# Supplementary Note: Sequential Redesign of an Antibody Fv against a YlxR Family Protein

The target was the YlxR family protein from Schaalia canis, possibly one domain of a longer chain.

Target sequence: MKNPSTSLAEQGEGEGDAEGHPRVAPQRTCAGCGGKASRNTLIRVVANADLHLVVDSQRALPGRGAWVHPAPECVAGAQQRRALPRLLKLPGAAPVPSEEFWRELALAALSEAPTASTHE

Starting antibody Fv, each chain numbered sequentially from its first residue: VH: EVQLQQSGAELVKPGASVKLSCTSSGFNILFFTIQWVKQRPEEGLEWIGRIVVVREKTKYDPKFQGKATITVDTSSNTAYLQLNSLTSEDTALYYCTRLLLTGYNPFDYWGQGTLVTVSA VL: DIQMTQSPASLSASVGETVTITCRASGNIGDYLSWFQQKQGKSPQLLVYSASNLADGVPSRFSGSGSGTQYSLKINSLQPEDFGTYYCQHDYSDVLTFGGGTKLEIK

Predicted starting complex, target first:
Amino acid sequence: MKNPSTSLAEQGEGEGDAEGHPRVAPQRTCAGCGGKASRNTLIRVVANADLHLVVDSQRALPGRGAWVHPAPECVAGAQQRRALPRLLKLPGAAPVPSEEFWRELALAALSEAPTASTHE
Amino acid sequence: EVQLQQSGAELVKPGASVKLSCTSSGFNILFFTIQWVKQRPEEGLEWIGRIVVVREKTKYDPKFQGKATITVDTSSNTAYLQLNSLTSEDTALYYCTRLLLTGYNPFDYWGQGTLVTVSA
Amino acid sequence: DIQMTQSPASLSASVGETVTITCRASGNIGDYLSWFQQKQGKSPQLLVYSASNLADGVPSRFSGSGSGTQYSLKINSLQPEDFGTYYCQHDYSDVLTFGGGTKLEIK
């Protein structure tokens, strides 16, 4: 009579609950600086079906993610180190990330910065 | 090895225009704000304006409206300051700078300065 | 636009003394204030950001303080390399304004 059920599988407990369960918040490594942070404070990047990089602002797109702090030096570091294709495990023939992608990531970093000196 | 390399000294006549350059190495200016600062001989620092490069959005001190124009060429990693209708009051050392004074990782980088001399 | 009034304009002091430089803003700048040092013939360098945080590599004898409209830079036990000109700057609004500067000279 006892069937396996999802109520006995402790998978994803407390995910998204930032209050009361800090150790269940997943940590991710920033592609720019290598520092670790809660995924909720980082920008998610994925590759689409054509292997082009896109910013996943809602953290909802399928596939492997790479993560970047919303800070200009981390975006610049990720570009300089060519970290995003490596972390996404893209094949060597994959397209180089586009100028449009880097502009989108930079704009997202400005919007999500926790404290910025720019008052515009 | 972040560097801001500025163009060489200028000797110009009153009424002329000049365009100063500031070339970045070690970082992609797309991700940053570039600022320009004036210093007349034996005088203090005056903020001219800045450009938020990814947004191509400029702001100027009112004293420099119509006098100064800040532009950028991301393909050459270079910011520019154009000064119009030069007078003796424009004789000064001009710095470009990349400043992030608050936020995640504060830093400052300054060019070496470009001397503009306006002489009849 | 917010005006910055820096005082004193010049200051003479001996090695080993403690000095304080002040900046007054014409409106509340919410701790968006930085201090820079400029030595003769050199570009400015950041000392303090967000009113009280030392930039990397700045000796602990420097300290920033203040809030609202009034801010100070204190230099304890002056060293020979501390002589030069000091500037405050706010980064509160769209127009960033420097103070008039304080020239710190050896007595």

A structure prediction model produced every structure and binding outcome given here; none was measured.

## Trial 1

Scoring heavy-chain phenylalanine 31 to glycine with heavy-chain threonine 102 to arginine suggested much poorer predicted binding to the target, and the starting design remained the incumbent. Heavy-chain Phe31, in CDR-H1, had packed against target Val75, Ala76, Gln79, Trp102 and Ala106. Heavy-chain Thr102, in CDR-H3, had made only slight contact with target Thr115 and Ser117. Neither new residue could be placed reliably. Glycine has no side chain with which to fill the space left by the ring, which probably contributed, although the large, charged arginine was introduced at the same time.

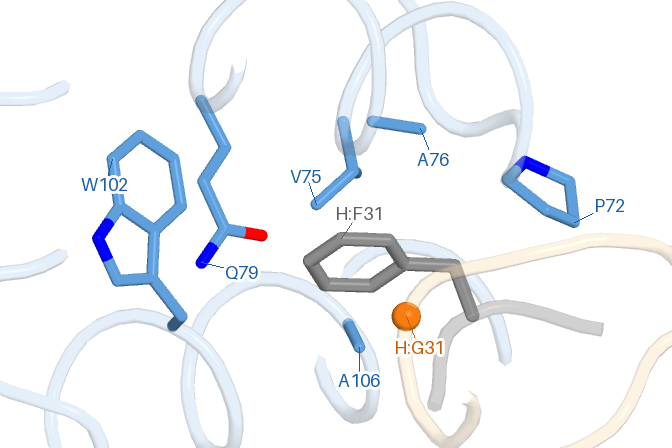
Close-up of heavy-chain phenylalanine 31 to glycine, with the old side chain in gray, the new residue in orange and target Pro72, Val75, Ala76, Gln79, Trp102 and Ala106 in blue. These views use one predicted model apiece and draw its polar contacts as dashes; the text goes by what most predictions agree on, which may be fewer bonds.

## Trial 2

Against the target, heavy-chain phenylalanine 31 to leucine with heavy-chain tyrosine 104 to tryptophan made for a much worse predicted binder, and the incumbent stood. Phe31 had the same five target neighbors as before: Val75, Ala76, Gln79, Trp102 and Ala106. Heavy-chain Tyr104, in CDR-H3, had packed on target His69 and Ala71. The model settled on no dependable position for either replacement. Leucine is nonpolar but smaller than phenylalanine and lacks its aromatic ring, a plausible handicap beside target Trp102. The larger tryptophan at 104 may also have contributed, and the pair could not be separated.

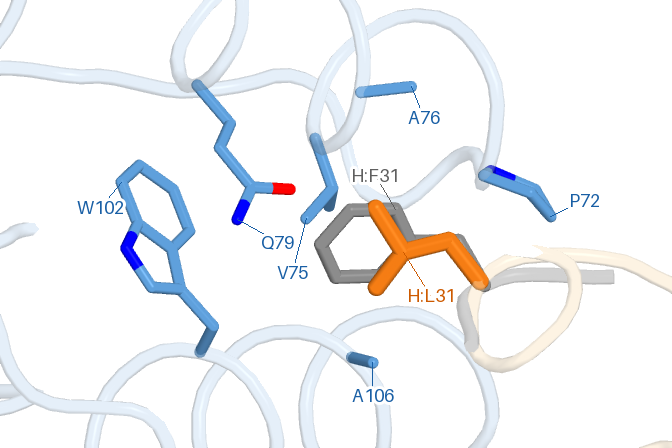
Close-up of heavy-chain phenylalanine 31 to leucine, with target Pro72, Val75, Ala76, Gln79, Trp102 and Ala106 drawn.

## Trial 3

Variant heavy-chain arginine 50 to lysine with heavy-chain tyrosine 104 to phenylalanine, scored against the target: no real change in predicted affinity. Neither replacement was carried forward. Heavy-chain Arg50, in CDR-H2, had formed a salt bridge with target Glu120; Lys50 instead made a glancing contact with target Ser117. Phe104 kept the packing on target His69 but lost that on target Ala71. Elsewhere, light-chain Tyr92 gained packing on target His119. Phenylalanine retains the aromatic ring of tyrosine, which may be why the contact with His69 survived without the hydroxyl.

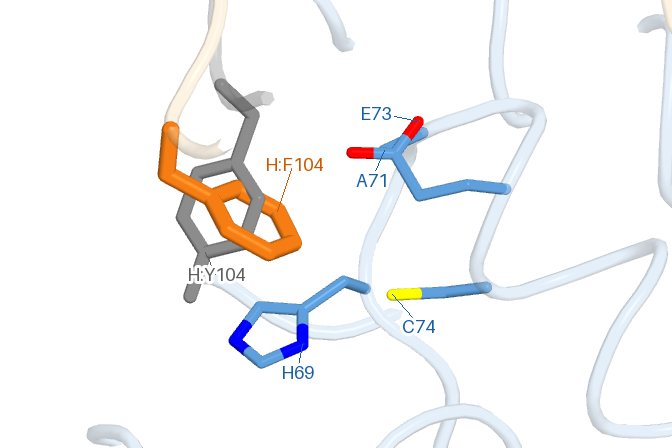
Close-up of heavy-chain tyrosine 104 to phenylalanine, with target His69, Ala71, Glu73 and Cys74 drawn.

## Trial 4

Due to heavy-chain phenylalanine 31 to tyrosine with heavy-chain tyrosine 104 to aspartate, the interaction was predicted to be severely undermined, and the incumbent was retained. Phe31 had packed on target Val75, Ala76, Gln79, Trp102 and Ala106, and Tyr104 on target His69 and Ala71. Confidence in the placement of both new side chains was lacking. Tyrosine at 31 keeps the ring but adds a polar hydroxyl, which may sit poorly among largely nonpolar neighbors. Aspartate at 104 removed a ring and added a negative charge, so the loss could not be assigned to one position.

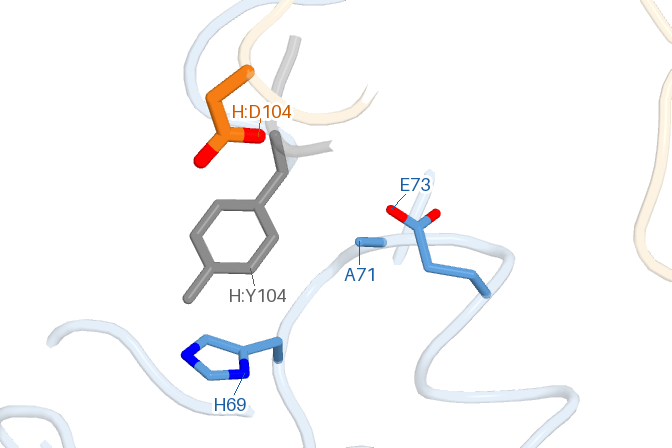
Close-up of heavy-chain tyrosine 104 to aspartate, with the variant laid onto the earlier design's pose and target His69, Ala71 and Glu73 drawn.

## Trial 5

Scoring heavy-chain leucine 30 to phenylalanine with light-chain aspartate 94 to serine suggested poorer predicted binding to the target, and the incumbent was unchanged. Heavy-chain Leu30, in CDR-H1, had packed on target Trp102 and Arg103. Light-chain Asp94, in CDR-L3, had lain at the edge of contact with target His119. Neither Phe30 nor Ser94 received a trustworthy position. Phenylalanine is bulkier than leucine and may have fitted less well beside Trp102 and Arg103, but the loss of negative charge at light-chain position 94 was tested in the same variant.

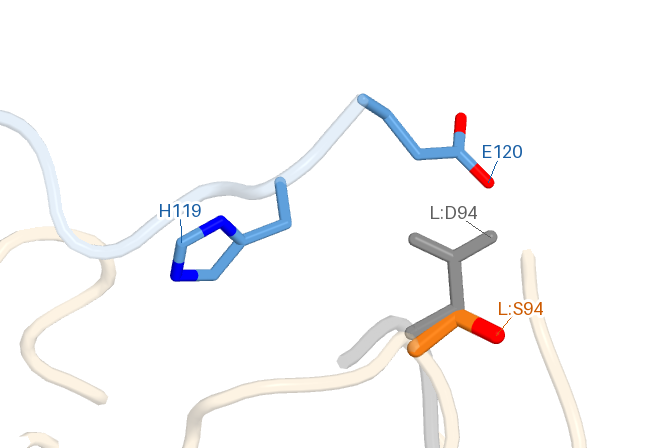
Close-up of light-chain aspartate 94 to serine, with the variant laid onto the earlier design's pose and target His119 and Glu120 drawn.

## Trial 6

Against the target, heavy-chain phenylalanine 32 to tyrosine with heavy-chain leucine 100 to phenylalanine made for a much worse predicted binder, and the incumbent was kept. Heavy-chain Phe32, in CDR-H1, had packed on target Pro72, Glu73 and Ala76. Heavy-chain Leu100, in CDR-H3, had only brushed target Pro72 and Glu73. The predicted positions of both replacements were unreliable. The hydroxyl added at 32 may have been unwelcome near Pro72 and Ala76, yet the extra bulk at 100 lay close to the same target residues and could equally have mattered.

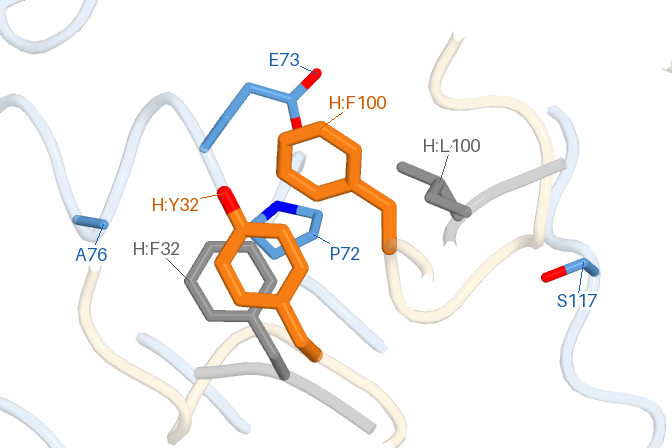
Close-up of heavy-chain leucine 100 to phenylalanine and phenylalanine 32 to tyrosine, with the variant laid onto the earlier design's pose and target Pro72, Glu73, Ala76 and Ser117 drawn.

## Trial 7

Variant heavy-chain glycine 103 to proline with heavy-chain tyrosine 104 to serine, scored against the target: essentially no change in predicted affinity. The incumbent stayed in place. Heavy-chain Gly103, in CDR-H3, had no lasting target contact, and Pro103 had none either. Tyr104 had packed on target His69 and Ala71; Ser104 gave up that packing and formed a hydrogen bond to target Glu73. The salt bridge from heavy-chain Lys57 to target Glu120 and the packing of light-chain Asp91 on target Ser117 were also lost. The new polar contact may have offset some of these losses.

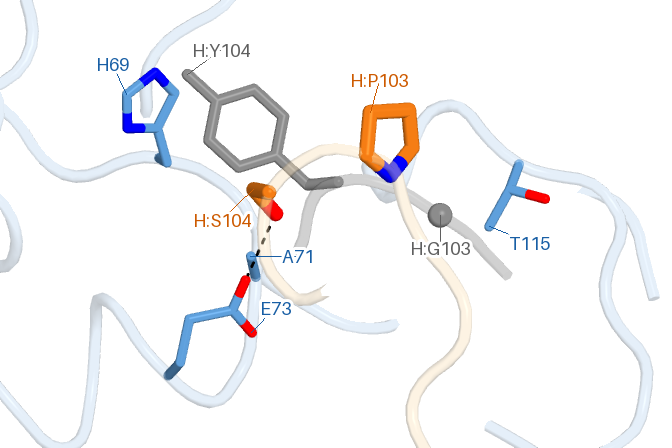
Close-up of heavy-chain tyrosine 104 to serine and glycine 103 to proline, with target His69, Ala71, Glu73 and Thr115 drawn.

## Trial 8

Due to heavy-chain asparagine 28 to lysine with light-chain aspartate 91 to glutamate, the interaction was predicted to be severely undermined, and neither replacement was kept. Heavy-chain Asn28, in CDR-H1, had formed a hydrogen bond to target Gln79. Light-chain Asp91, in CDR-L3, had packed on target Ser117. Neither longer side chain was placed with confidence. Lysine brought a positive charge to a position facing neutral Gln79, while glutamate preserved the charge of aspartate. The contacts did not show why the predicted loss was so large.

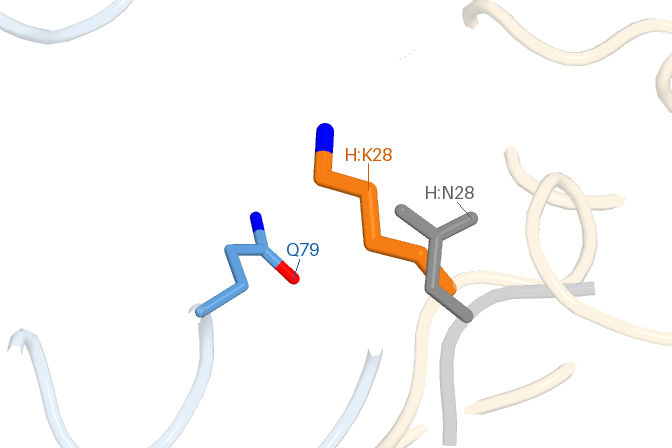
Close-up of heavy-chain asparagine 28 to lysine, with target Gln79 drawn.

## Trial 9

Scoring heavy-chain phenylalanine 32 to tyrosine with heavy-chain threonine 102 to glycine suggested much poorer predicted binding to the target, so the incumbent remained. Phe32 had packed on target Pro72, Glu73 and Ala76, whereas Thr102 had only light contact with target Thr115 and Ser117. Once again no firm location emerged for either new residue. The tyrosine had now failed to improve the prediction beside two different partners, consistent with a poor fit for its added hydroxyl. It had not been tested alone, however, and glycine removed the whole side chain at 102.

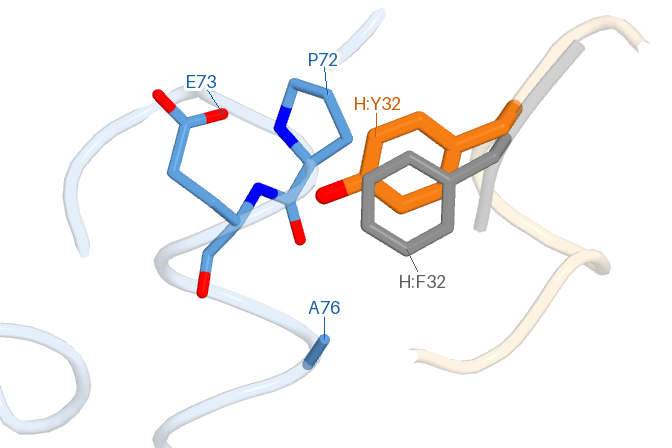
Close-up of heavy-chain phenylalanine 32 to tyrosine, with the variant laid onto the earlier design's pose and target Pro72, Glu73 and Ala76 drawn.

## Trial 10

Against the target, heavy-chain asparagine 105 to phenylalanine with light-chain tyrosine 32 to phenylalanine made for a better predicted binder, and both replacements entered the incumbent. Heavy-chain Asn105, in CDR-H3, had packed on target Glu73 and bonded to it through its backbone. Phe105 kept both contacts and added packing on target Cys33 and Cys74. Light-chain Tyr32, in CDR-L1, had skimmed target Ala116; Phe32 packed on it. Heavy-chain Tyr104 also gained target Pro114, while light-chain Asp91 lost its packing on target Ser117 and light-chain Tyr92 its backbone hydrogen bond to target His119. Greater nonpolar contact probably helped, though the two replacements shared the result.

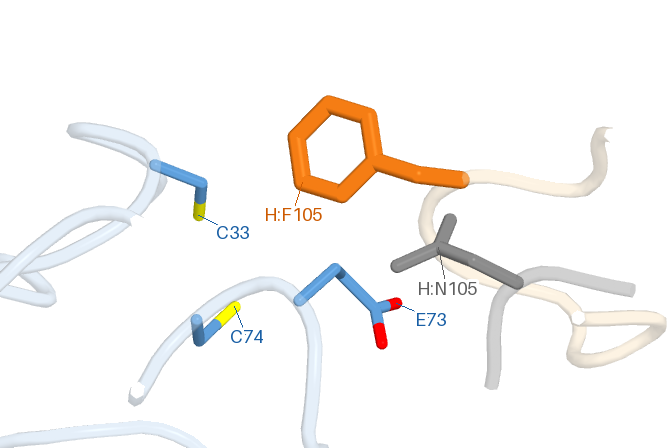
Close-up of heavy-chain asparagine 105 to phenylalanine, with target Cys33, Glu73 and Cys74 drawn.

## Trial 11

Variant heavy-chain leucine 30 to aspartate with light-chain tyrosine 92 to phenylalanine, scored against the target: a large predicted loss in affinity. The incumbent from Trial 10 was retained. In it, Leu30 packed on target Arg103, and light-chain Tyr92, in CDR-L3, had no lasting target contact. Neither substitute could be located with assurance. Aspartate is opposite in charge to Arg103, so a simple charge argument would not have anticipated the loss, and the contacts did not explain it.

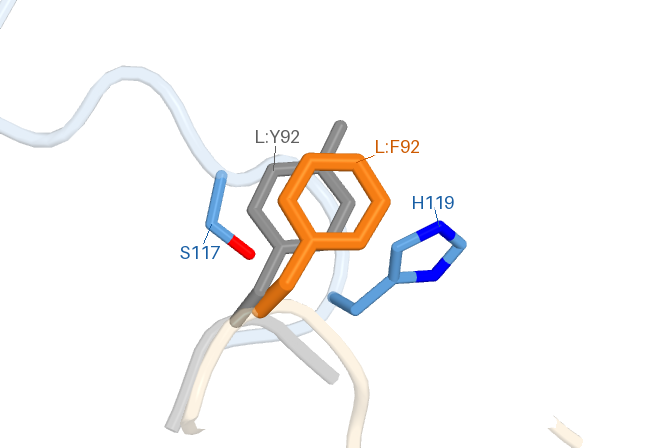
Close-up of light-chain tyrosine 92 to phenylalanine, with the variant laid onto the earlier design's pose and target Ser117 and His119 drawn.

## Trial 12

Due to heavy-chain asparagine 28 to tyrosine with heavy-chain phenylalanine 31 to histidine, the interaction was predicted to be severely undermined, and the incumbent did not change. Asn28 had held a hydrogen bond to target Gln79, while Phe31 had packed on target Val75, Ala76, Gln79, Trp102 and Ala106. The model was unsure of both new positions. Histidine is aromatic but more polar than phenylalanine, probably a disadvantage in this mostly nonpolar setting. The larger tyrosine at 28 may have added to the loss.

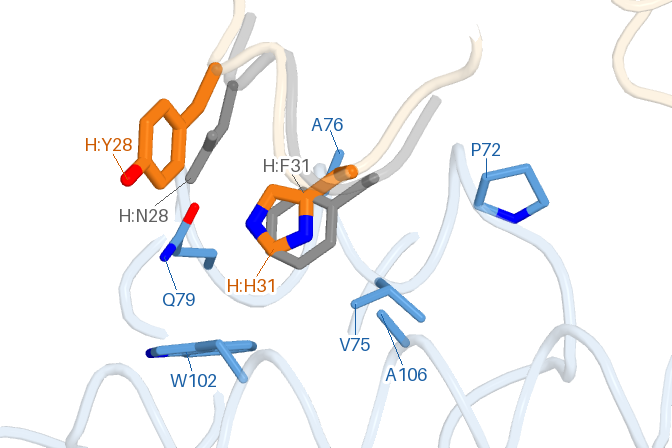
Close-up of heavy-chain phenylalanine 31 to histidine and asparagine 28 to tyrosine, with the variant laid onto the earlier design's pose and target Pro72, Val75, Ala76, Gln79, Trp102 and Ala106 drawn.

## Trial 13

Scoring heavy-chain phenylalanine 105 to tyrosine with light-chain aspartate 94 to glycine suggested much poorer predicted binding to the target, and Phe105 and Asp94 were retained. Phe105 had packed on target Cys33, Glu73 and Cys74 and formed a backbone hydrogen bond to Glu73. Tyr105 kept only the hydrogen bond, and the predicted pose shifted. Asp94 had sat near target Glu120, which carries the same charge; Gly94 had no steady contact. Removing that like charge did not rescue the variant. The polar hydroxyl of tyrosine may have suited the cysteine-lined contact less well.

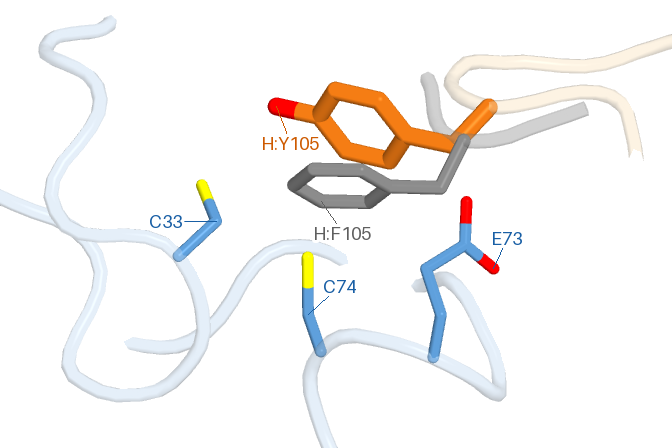
Close-up of heavy-chain phenylalanine 105 to tyrosine, with target Cys33, Glu73 and Cys74 drawn.

## Trial 14

Against the target, heavy-chain leucine 30 to tyrosine with heavy-chain phenylalanine 32 to leucine made for a much worse predicted binder, and the incumbent persisted. Leu30 had packed on target Arg103, and Phe32 on target Pro72, Glu73 and Ala76. Reliable positions were absent for both replacements. Leucine at 32 is nonpolar but has no aromatic ring, a likely weakness there, while tyrosine at 30 added bulk and polarity. Their separate effects remained unknown.

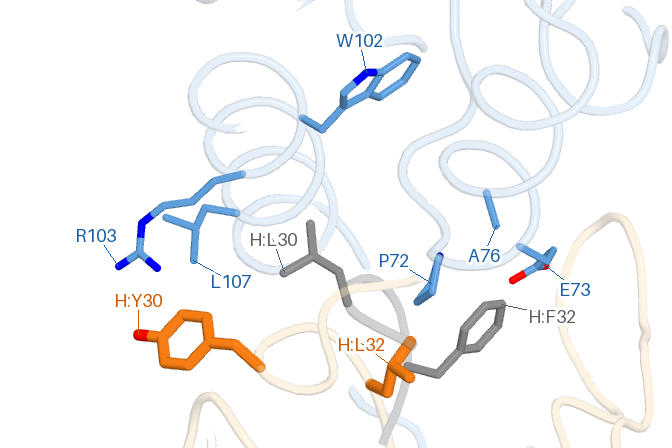
Close-up of heavy-chain phenylalanine 32 to leucine and leucine 30 to tyrosine, with target Pro72, Glu73, Ala76, Trp102, Arg103 and Leu107 drawn.

## Trial 15

Variant light-chain phenylalanine 32 to proline with light-chain serine 93 to alanine, scored against the target: a large predicted loss in affinity. Neither replacement was adopted. Light-chain Phe32 had packed on target Ala116, and light-chain Ser93, in CDR-L3, had touched target His119 only lightly. Both substitutes were left without a convincing placement. Proline lacks the aromatic ring of phenylalanine, so lost packing at light-chain position 32 may have contributed, but the alanine was not tested separately.

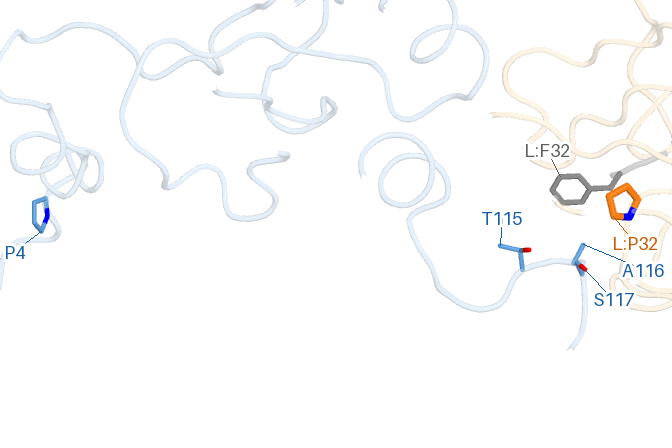
Close-up of light-chain phenylalanine 32 to proline, with target Pro4, Thr115, Ala116 and Ser117 drawn.

## Trial 16

Due to heavy-chain valine 54 to aspartate with heavy-chain tyrosine 104 to isoleucine, the interaction was predicted to be severely undermined, and the incumbent was preserved. Heavy-chain Val54, in CDR-H2, had packed on target Arg103, Ala106 and Leu107. Tyr104 had packed on target His69, Ala71 and Pro114. Neither new side chain was modelled with confidence. A charged aspartate probably suited Ala106 and Leu107 less well than valine, but the exchange of an aromatic ring for isoleucine at 104 could not be excluded as a cause.

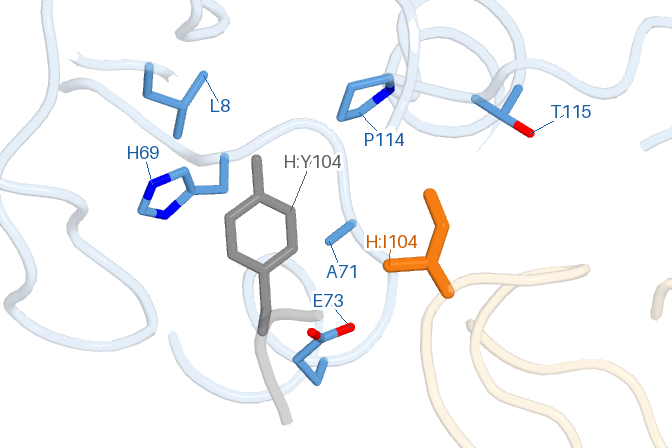
Close-up of heavy-chain tyrosine 104 to isoleucine, with the variant laid onto the earlier design's pose and target Leu8, His69, Ala71, Glu73, Pro114 and Thr115 drawn.

## Trial 17

Scoring heavy-chain threonine 102 to serine with light-chain aspartate 91 to isoleucine suggested better predicted binding to the target, and both replacements were added to the incumbent. Neither original residue had a steady target contact. Ser102 formed a hydrogen bond to target Glu73, and Ile91 formed one to target Ser117 through its backbone. The pose shifted: heavy-chain Tyr104 gained packing on target Cys33 and Cys74 but lost Pro114, while heavy-chain Phe105 gained packing on target Gly32 but lost its backbone hydrogen bond to Glu73. The added contacts may explain the gain, but it could not be divided between the two replacements.

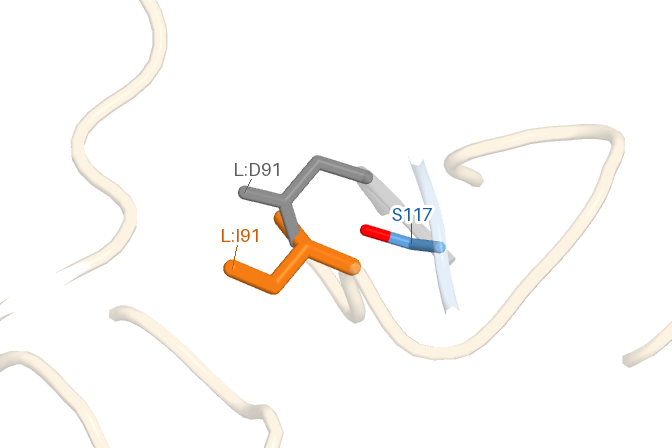
Close-up of light-chain aspartate 91 to isoleucine, with target Ser117 drawn.

## Final design

The best design was the incumbent after Trial 17. It carried heavy-chain Ser102 and Phe105 and light-chain Phe32 and Ile91, and was predicted to bind far better than the starting design. Confidence in its modelled interface was moderate.

Final sequence: VH: EVQLQQSGAELVKPGASVKLSCTSSGFNILFFTIQWVKQRPEEGLEWIGRIVVVREKTKYDPKFQGKATITVDTSSNTAYLQLNSLTSEDTALYYCTRLLLSGYFPFDYWGQGTLVTVSA VL: DIQMTQSPASLSASVGETVTITCRASGNIGDFLSWFQQKQGKSPQLLVYSASNLADGVPSRFSGSGSGTQYSLKINSLQPEDFGTYYCQHIYSDVLTFGGGTKLEIK

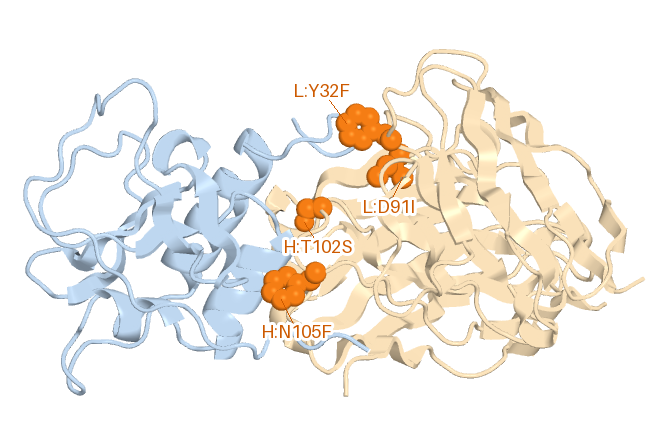
The whole final complex, with the target in pale blue, the binder in pale orange and the side chains that differ from the start shown as orange spheres.

## What this target wants from a binder

The predictions favored an aromatic, nonpolar anchor in CDR-H1. Heavy-chain Phe31 packed on target Val75, Ala76, Gln79, Trp102 and Ala106, and glycine, leucine, tyrosine and histidine all accompanied large predicted losses. Heavy-chain Phe32, against target Pro72, Glu73 and Ala76, told a similar story with tyrosine and leucine. Each variant carried a second replacement, so the case for keeping both phenylalanines is strong but indirect.

Around that anchor, the predictions favored keeping heavy-chain Asn28 near target Gln79, Leu30 near Arg103, and the small, nonpolar Val54 near Arg103, Ala106 and Leu107. No tested replacement at these positions accompanied a gain, though none was isolated.

In CDR-H3, phenylalanine at 105 was favored over asparagine and tyrosine for packing near target Cys33 and Cys74, again in paired tests. Serine at 102 accompanied a gain and a hydrogen bond to target Glu73; arginine and glycine there accompanied losses alongside changes to the CDR-H1 anchor. Position 104 was more tolerant: phenylalanine and serine left predicted binding about unchanged, and the losses with tryptophan, aspartate and isoleucine all came with changes at Phe31 or Val54.

On the light chain, phenylalanine at 32 and isoleucine at 91 belonged to improved pairs, while proline at 32 and glutamate at 91 belonged to much poorer ones. Salt bridges to target Glu120 appeared individually dispensable: losing that of Arg50 or that of Lys57 did not noticeably change the prediction. Overall, the predictions favored preserving the nonpolar CDR-H1 contact, adding aromatic packing near the target cysteines, and avoiding polar or charged replacements within the nonpolar contacts.